Reading a nanobody interface on a Cro/CI-family regulator, change by change

The target is a transcriptional regulator of the Cro/CI family from Lactobacillales, possibly one domain of it. The family is known for binding DNA through a helix-turn-helix fold. The binder is a nanobody, and both chains are numbered sequentially from their first residue.

Target sequence: MNQWLKKKRESLGYTQESFAKEIGIAKTTYSSYEQGYRNPTVQTAKKMAKILQVPWTIFFDEEVLETYDF
Starting binder sequence: QVQLQESGGGLVQAGGSLRLSCAASGQTFGTFLMGWFRQAPGKEREFVALINLRGGTTYYADSVQGRFTISRDNAETTVYLQMNSLKPEDTAVYYCAAYQRNLRNPRDYTSYWGQGTQVTVSS

This is the structural model for those sequences.
């Protein structure tokens, strides 16, 4: 489960549904990113990172996802 | 700092293959992603392939999925891009990229880029 992603989305006032809509993907697809079942494409990661104001490479950094609170 | 040395570009007929190499040297500790981007004349630089250097997970642009394979040398920070079934639309300057974690602030990274290698696919 990607706690940093959930916390960052919530800090900006988005639900999973409204954030997925902002990115242009299905809510179920976005939910899978938060649960850690899927990685986004690089293109989708860059879209999300721009809104969340985080480096897009964080989505692909296997050492950060479990321990960091952004 | 990290230096990237690309090689393997050239002219090839459509349907042919090329293998690009990118060797990272210098202070490479903390490098966690490497990959390839490309830029055709008059177009924006676009993502091609990425590999996570710890777990080995690979990622591809839809346009190259199934034709290109990114891999790495397990002992070193060298990555390869095997490009098969090349098409004229693959013609571009291919850039190697490396992403190094900032150990004092892991939320940050430094990106490094090679000078690019030309790939030209003739029809």
């Amino acid at each position: 489960m990607n706690q940093w992603l959930k916390k960052k989305r919530e800090s900006l006032g988005y639900t999973q549904e409204s954030f997925a809509k902002e990115i242009g993907i299905a809510k179920t697809t976005y939910s899978s990113y938060e649960q850690g079942y899927r990685n986004p494409t690089v293109q989708t990661a860059k879209k999300m990172a721009k809104i969340l104001q985080v480096p897009w490479t964080i989505f692909f950094d296997e050492e950060v996802l479990e321990t960091y609170d952004f | 700092q990290v230096q990237l040395q690309e090689s393997g570009g050239g002219l090839v007929q459509a349907g042919g293959s090329l293998r690009l190499s990118c060797a990272a040297s210098g202070q490479t500790f903390g490098t966690f992603l490497m990959g390839w981007f490309r830029q055709a004349p008059g177009k924006e630089r676009e993502f091609v392939a990425l590999i996570n250097l710890r777990g080995g997970t690979t990622y591809y642009a839809d346009s190259v999925q199934g034709r290109f394979t990114i891999s790495r040398d397990n002992a070193e920070t060298t990555v390869y891009l095997q490009m098969n079934s090349l098409k004229p639309e693959d013609t571009a300057v291919y850039y190697c990229a490396a992403y190094q974690r900032n150990l004092r602030n892991p939320r940050d990274y430094t990106s490094y880029w090679g000078q690019g290698t030309q790939v030209t696919v003739s029809s």

No laboratory measurement stands behind these notes: the structures, and the call on every mutant, came from a structure prediction model's own judgment of the interface.

The modelled site had three parts. The target's W56, T57 and F60, on a helix, offered a largely greasy surface. Next to them, D61, E62 and E63 formed an acidic loop. Further along lay a second loop with Y68, D69 and F70. In the starting binder, F32, L33, L50, Y99 and Y109 covered the helix, N52, R54, G55, T57 and R101 met the acids, and P106 and R107 reached the far loop. Y59 sat at the edge, by the target's N39 and F60. Each mutant below was built on the running best, so try to guess its result from the old contacts before reading on.

1. The first mutant joined L33M, P106Q and Y109W. L33 had packed against the target's T57 and F60, P106 against Y68, and Y109 against P55 and T57. Mutant L33M/P106Q/Y109W; the target binding was predicted to be diminished, and the starting design remained the running best. The model did not settle on a reliable placement for the new side chains, so the contacts cannot say which change did the harm.

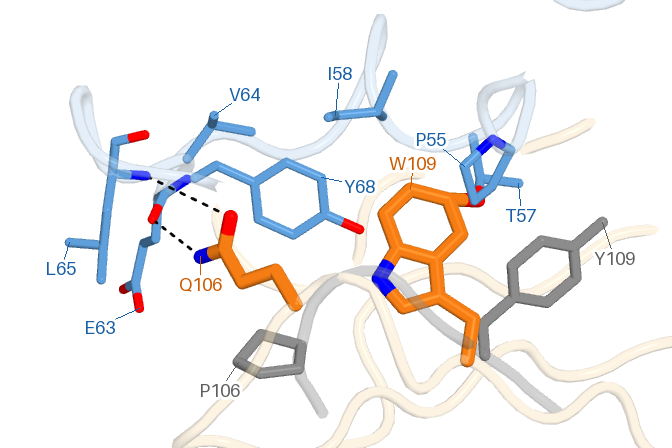
Close-up of Y109W and P106Q, old side chains in gray and new ones in orange, with target residues including P55, T57 and Y68 in blue. Throughout, dashed lines are the polar contacts of just the one model drawn; the description keeps to bonds found in a majority of the models.

2. Next came F32I/T57D/Y99L. F32 had touched the target's T57 and D61, the binder's T57 had hydrogen-bonded to E62, and Y99 had lain against W56 and T57. It would seem that F32I/T57D/Y99L left predicted affinity for the target much lower, and it was set aside. No dependable new contacts emerged. Two aromatic rings were lost at once, which may have weakened the cover over the helix.

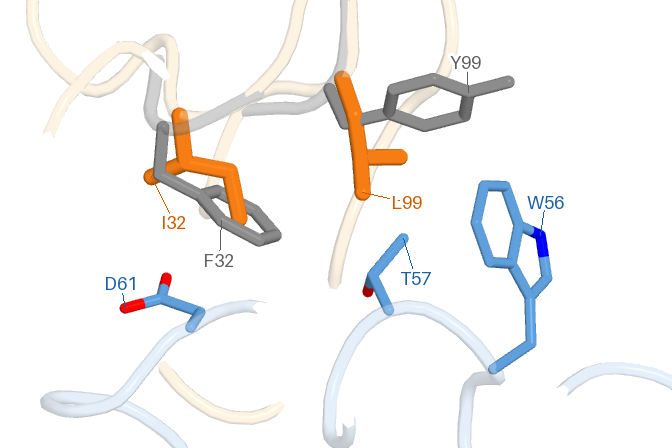
Close-up of F32I and Y99L, with the target's W56, T57 and D61.

3. N52D was a single change in CDR2. The N52 side chain had hydrogen-bonded to the backbone of the target's F60 and packed on E62. In simulations of the complex with the target, the N52D variant was predicted to bind less favorably than the running best, which stood. The new side chain had no trustworthy pose, but a negative charge brought close to E62 would probably be repelled.

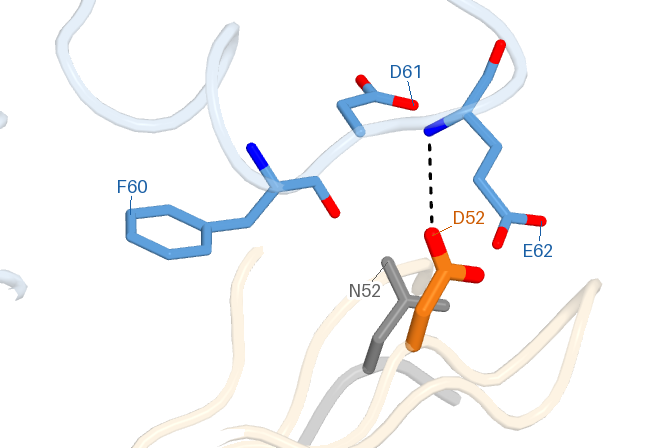
Close-up of N52D, with the target's F60, D61 and E62.

4. This mutant combined F32L, L33K and Y109F. The old residues all met the helix region: F32 at the target's T57 and D61, L33 at T57 and F60, Y109 at P55 and T57. The predicted affinity conferred by F32L/L33K/Y109F trailed that of the running best by a wide margin, and nothing was carried forward. The new positions were uncertain. One plausible contributor was L33K, which set a charge where a greasy side chain had been.

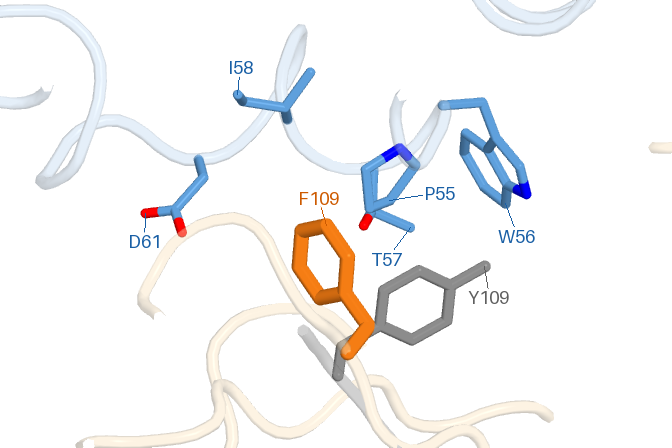
Close-up of Y109F, the variant laid onto the earlier design's pose, with target residues including P55, W56 and T57.

5. Here L33N, Y59I and R107W were made together. L33 had packed on the target's T57 and F60. Y59 had hydrogen-bonded to N39 and packed on N39 and F60. R107 had bonded through its side chain to the backbone of D69 and packed on D69 and F70. Mutant L33N/Y59I/R107W; the target binding was predicted to be diminished, so the running best was unchanged. With three contact points altered and no clear new pose, the cause stayed open.

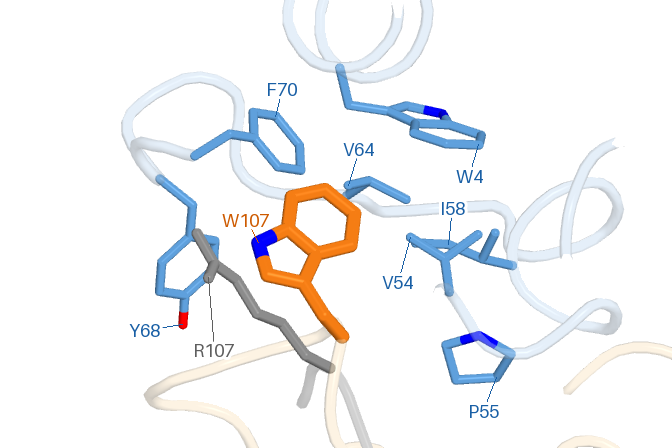
Close-up of R107W, with target residues including P55, Y68 and F70.

6. L33F/Y59H/Y99R again touched three positions. L33 had sat on the target's T57 and F60, Y59 had bonded to N39 and packed beside F60, and Y99 had covered W56 and T57. It would seem that L33F/Y59H/Y99R left predicted affinity for the target lower, and the mutant was dropped. The replacements were not placed with confidence. Y99R exchanged an aromatic ring for a charge beside W56, a likely but unproven part of the loss.

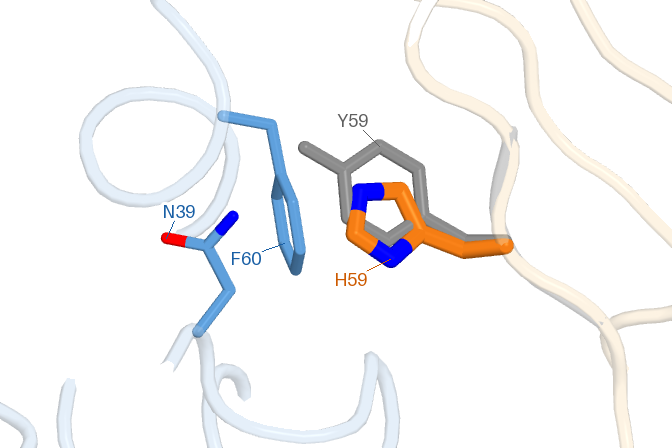
Close-up of Y59H, the variant laid onto the earlier design's pose, with the target's N39 and F60.

7. L33Y tested position 33 alone. The leucine had packed on the target's T57 and F60. In simulations of the complex with the target, the L33Y variant was predicted to bind far less favorably than the running best, which was kept. No firm pose was found for Y33. Tyrosine is bulkier than leucine and carries a polar hydroxyl, so it may simply have fitted this small greasy contact badly.

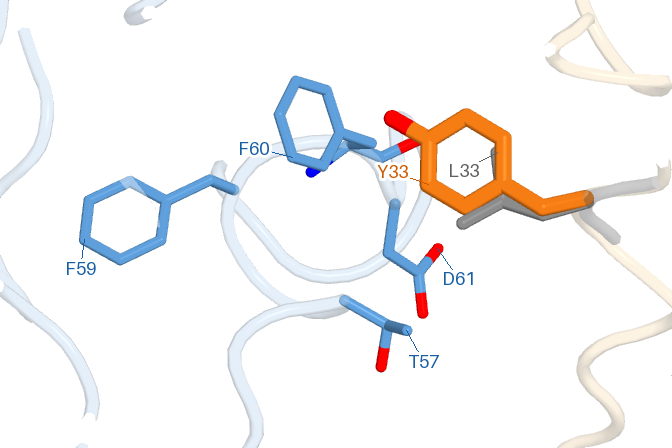
Close-up of L33Y, the variant laid onto the earlier design's pose, with the target's T57, F59, F60 and D61.

8. Y59R was another single change. Y59 had hydrogen-bonded to the target's N39 and packed on N39 and F60. The predicted affinity conferred by Y59R trailed that of the running best, so Y59 stayed. The arginine's position was unclear. Arginine has no aromatic ring to lay against F60, and that loss is the likeliest explanation.

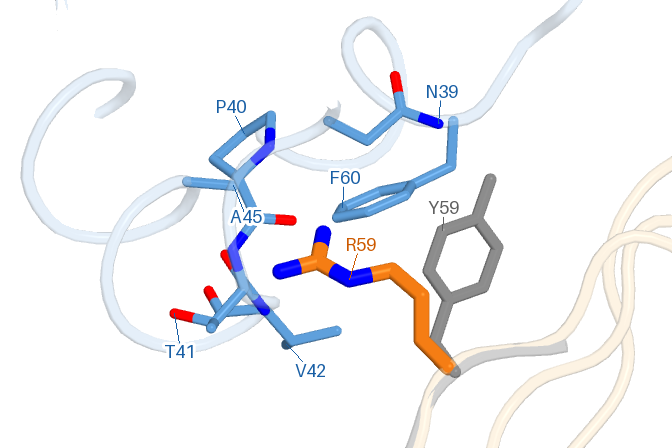
Close-up of Y59R, the variant laid onto the earlier design's pose, with target residues including N39, V42 and F60.

9. The next mutant held L33I, G55A and Y99K. L33 had met the target's T57 and F60, the backbone of G55 had hydrogen-bonded to E62, and Y99 had packed on W56 and T57. Mutant L33I/G55A/Y99K; the target binding was predicted to be diminished, and the running best stood. The model gave no reliable new contacts. Losing the Y99 ring next to W56 probably mattered, though the other two changes cannot be cleared.

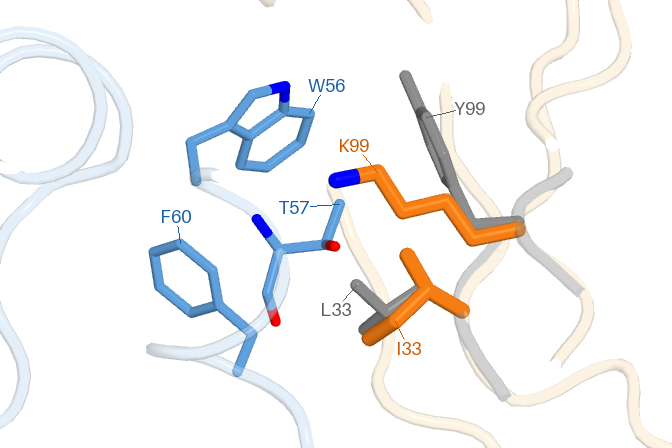
Close-up of Y99K and L33I, the variant laid onto the earlier design's pose, with the target's W56, T57 and F60.

10. R54D/T57N/Y59S altered three CDR2 residues. R54 had formed a salt bridge with the target's E63, the binder's T57 had bonded to E62, and Y59 had bonded to N39 and packed by F60. It would seem that R54D/T57N/Y59S left predicted affinity for the target lower, and it was not adopted. New contacts could not be read with confidence. R54D turned an attraction to E63 into a probable repulsion, but its share of the loss was not isolated.

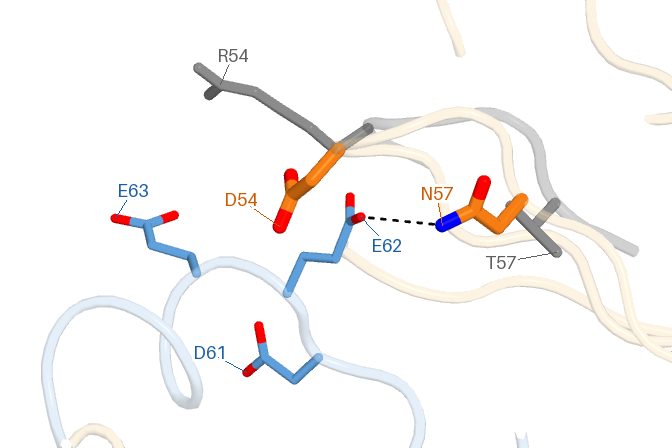
Close-up of R54D and T57N, with the target's D61, E62 and E63.

11. R101K kept the charge and changed the side chain. R101 had made salt bridges with the target's D61 and E63 and packed on E63. In simulations of the complex with the target, the R101K variant was predicted to bind more favorably than the running best, and it became the new one. K101 kept a salt bridge to D61 and its side chain bonded to the backbone of E63, while Y109 gained packing on I58. Yet G55 and the binder's T57 lost their bonds to E62, and Y59 lost its packing on N39, so the contacts alone do not explain the gain.

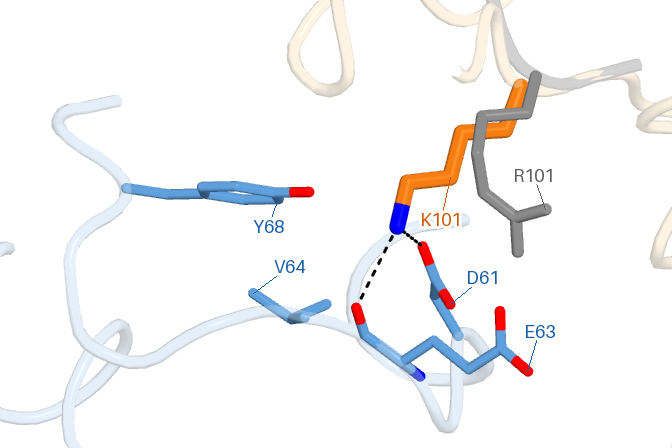
Close-up of R101K, with the target's D61, E63, V64 and Y68.

12. N52R revisited position 52 on the K101 background. N52 was still bonded to the backbone of the target's F60 and packed on E62. The predicted affinity conferred by N52R equaled that of the running best, near enough, so N52 was retained. R52 kept those contacts and added a hydrogen bond to N39 and a salt bridge to E62, while L50 lost its packing on F60. The gain and the loss may have offset each other.

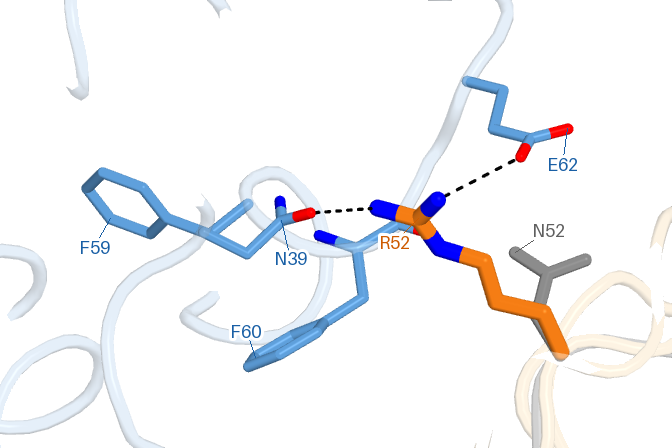
Close-up of N52R, with the target's N39, F59, F60 and E62.

13. L50D, Y99R and Y109T were joined next. L50 had packed on the target's W56 and F60, and Y99 on W56 and T57. Y109 had packed on P55, I58 and D61, with a hydrogen bond to D61. Mutant L50D/Y99R/Y109T; the target binding was predicted to be greatly diminished, and the running best held. No believable new arrangement appeared. Two charged side chains had replaced greasy or aromatic ones facing W56, a likely source of trouble.

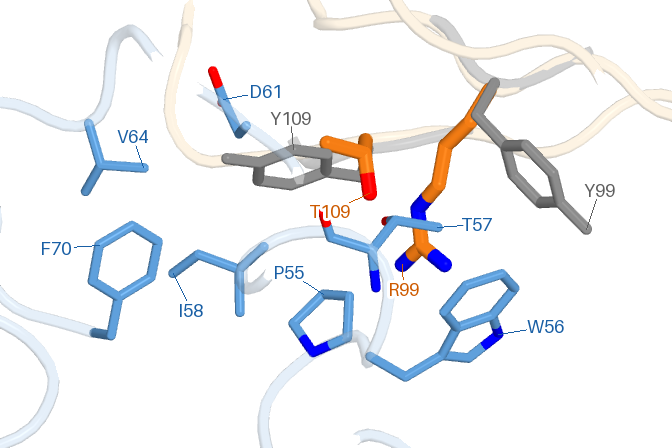
Close-up of Y109T and Y99R, the variant laid onto the earlier design's pose, with target residues including P55, W56, T57 and D61.

14. Y99M/K101L/P106D changed three CDR3 residues. Y99 had packed on the target's W56 and T57, K101 had held D61 by a salt bridge and bonded to the backbone of E63, and P106 had packed on Y68. It would seem that Y99M/K101L/P106D left predicted affinity for the target much lower, and it was discarded. This time contacts could be read. M99 kept only T57, L101 turned to T67, and D106 made little contact with Y68. R107 also lost its bond to D69, although the binder's T57 regained one to E62. The uncharged L101 could no longer pair with D61, which probably contributed.

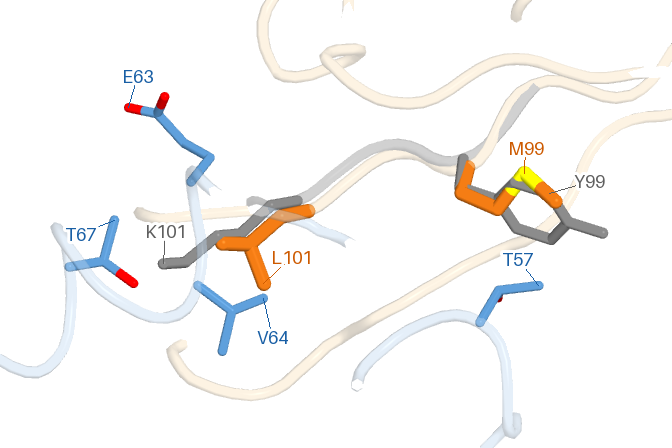
Close-up of K101L and Y99M, the old binder laid onto the new pose, with the target's T57, E63, V64 and T67.

15. F32R/N52R/T57K added three positive charges. F32 had packed on the target's D61, N52 had bonded to the backbone of F60 and packed on E62, and the binder's T57 had only grazed E62. In simulations of the complex with the target, the F32R/N52R/T57K variant was predicted to bind less favorably than the running best, which remained. R32 did form salt bridges with D61 and E63, and R52 one with E62. However, K101 lost its packing on D61 and its bond to E63, R107 lost its bond to D69, and K57 found little but the edge of N39. Crowding like charges together may have cost more than the new pairs returned.

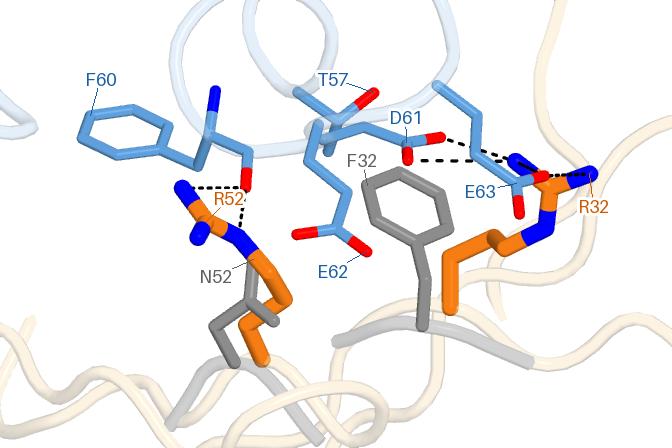
Close-up of N52R and F32R, with the target's T57, F60, D61, E62 and E63.

16. N52R returned, now with G55S and Y59F. N52 had bonded to the backbone of the target's F60 and packed on E62, G55 had lain loosely by E62, and Y59 had bonded to N39 and packed on F60. The predicted affinity conferred by N52R/G55S/Y59F exceeded that of the running best by a wide margin, and all three changes were carried forward. The R52 side chain bonded to N39 and to the backbone of F59 and F60. S55 bonded to E62 through both backbone and side chain, and F59 packed on N39 and F60 without its hydroxyl. N52R alone had made little difference, so the gain probably needed G55S, Y59F or the combination.

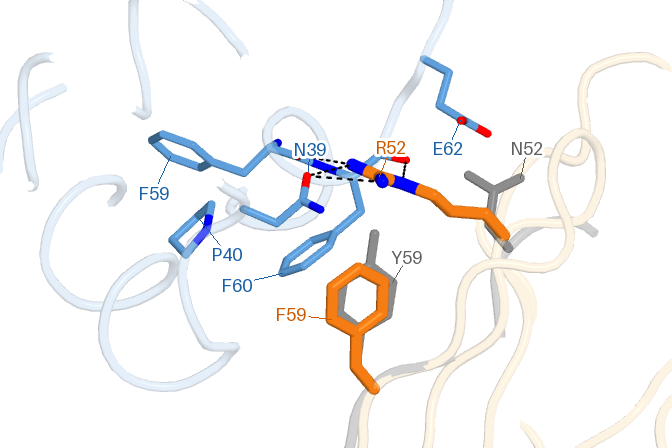
Close-up of N52R and Y59F, with the target's N39, P40, F59, F60 and E62.

17. T57D/K101R/R107A included a return to the original arginine at 101. The binder's T57 had no steady contact, K101 had paired with the target's D61 and bonded to the backbone of E63, and R107 had packed on Y68 and F70. Mutant T57D/K101R/R107A; the target binding was predicted to be enhanced, and the mutant became the running best. R101 kept the D61 salt bridge, packed on E63 and bonded to Y68. A107 still packed on Y68 and F70, and the N105 side chain bonded to the backbone of D69. D57 sat near E62, a like charge that should not help, so the benefit more likely lay in the other changes.

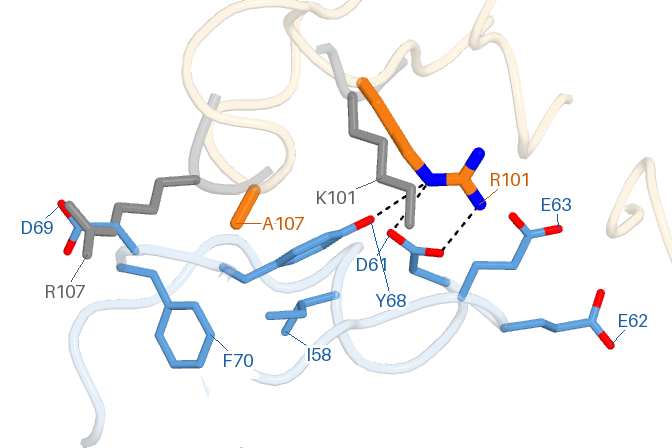
Close-up of K101R and R107A, with target residues including D61, E63, Y68, D69 and F70.

That last mutant was the overall best, predicted to bind far better than the start. It differed from the starting design by N52R, G55S, T57D, Y59F and R107A.

Final binder sequence: QVQLQESGGGLVQAGGSLRLSCAASGQTFGTFLMGWFRQAPGKEREFVALIRLRSGDTFYADSVQGRFTISRDNAETTVYLQMNSLKPEDTAVYYCAAYQRNLRNPADYTSYWGQGTQVTVSS

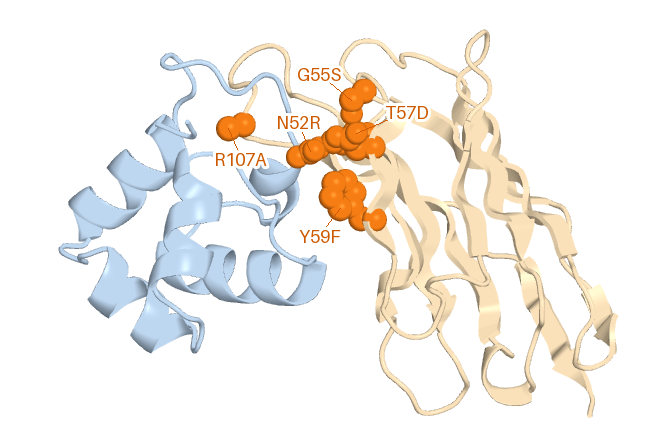
The whole final complex, target in pale blue and binder in pale orange, with the side chains that differ from the start as orange spheres.

What this target wants from a binder

Over the helix, the predictions favor leaving greasy and aromatic residues in place. L33 packed on the target's T57 and F60, and every replacement fell behind, though only L33Y was tried alone. L50, Y99 and Y109 also served best unchanged, and so did F32, but their replacements always came in groups. At 59 an aromatic ring looks right: phenylalanine was part of a large predicted gain, while arginine alone was worse.

Facing D61, E62 and E63, the predictions favor positive or hydrogen-bonding side chains. Position 101 seems to want a positive charge, and whether lysine or arginine is better may depend on its neighbors. R54 suits E63. Position 52 accepted asparagine or arginine but not aspartate, and serine at 55 gave E62 a polar partner. Avoid acids here as a rule. D57 is the doubtful case, since it appeared in both a much weaker mutant and the best one.

By Y68 and F70, a compact surface appears to be enough: P106 was never improved upon, and alanine was accepted at 107. Finally, more positive charge is not automatically better, because new salt bridges can come at the expense of existing contacts.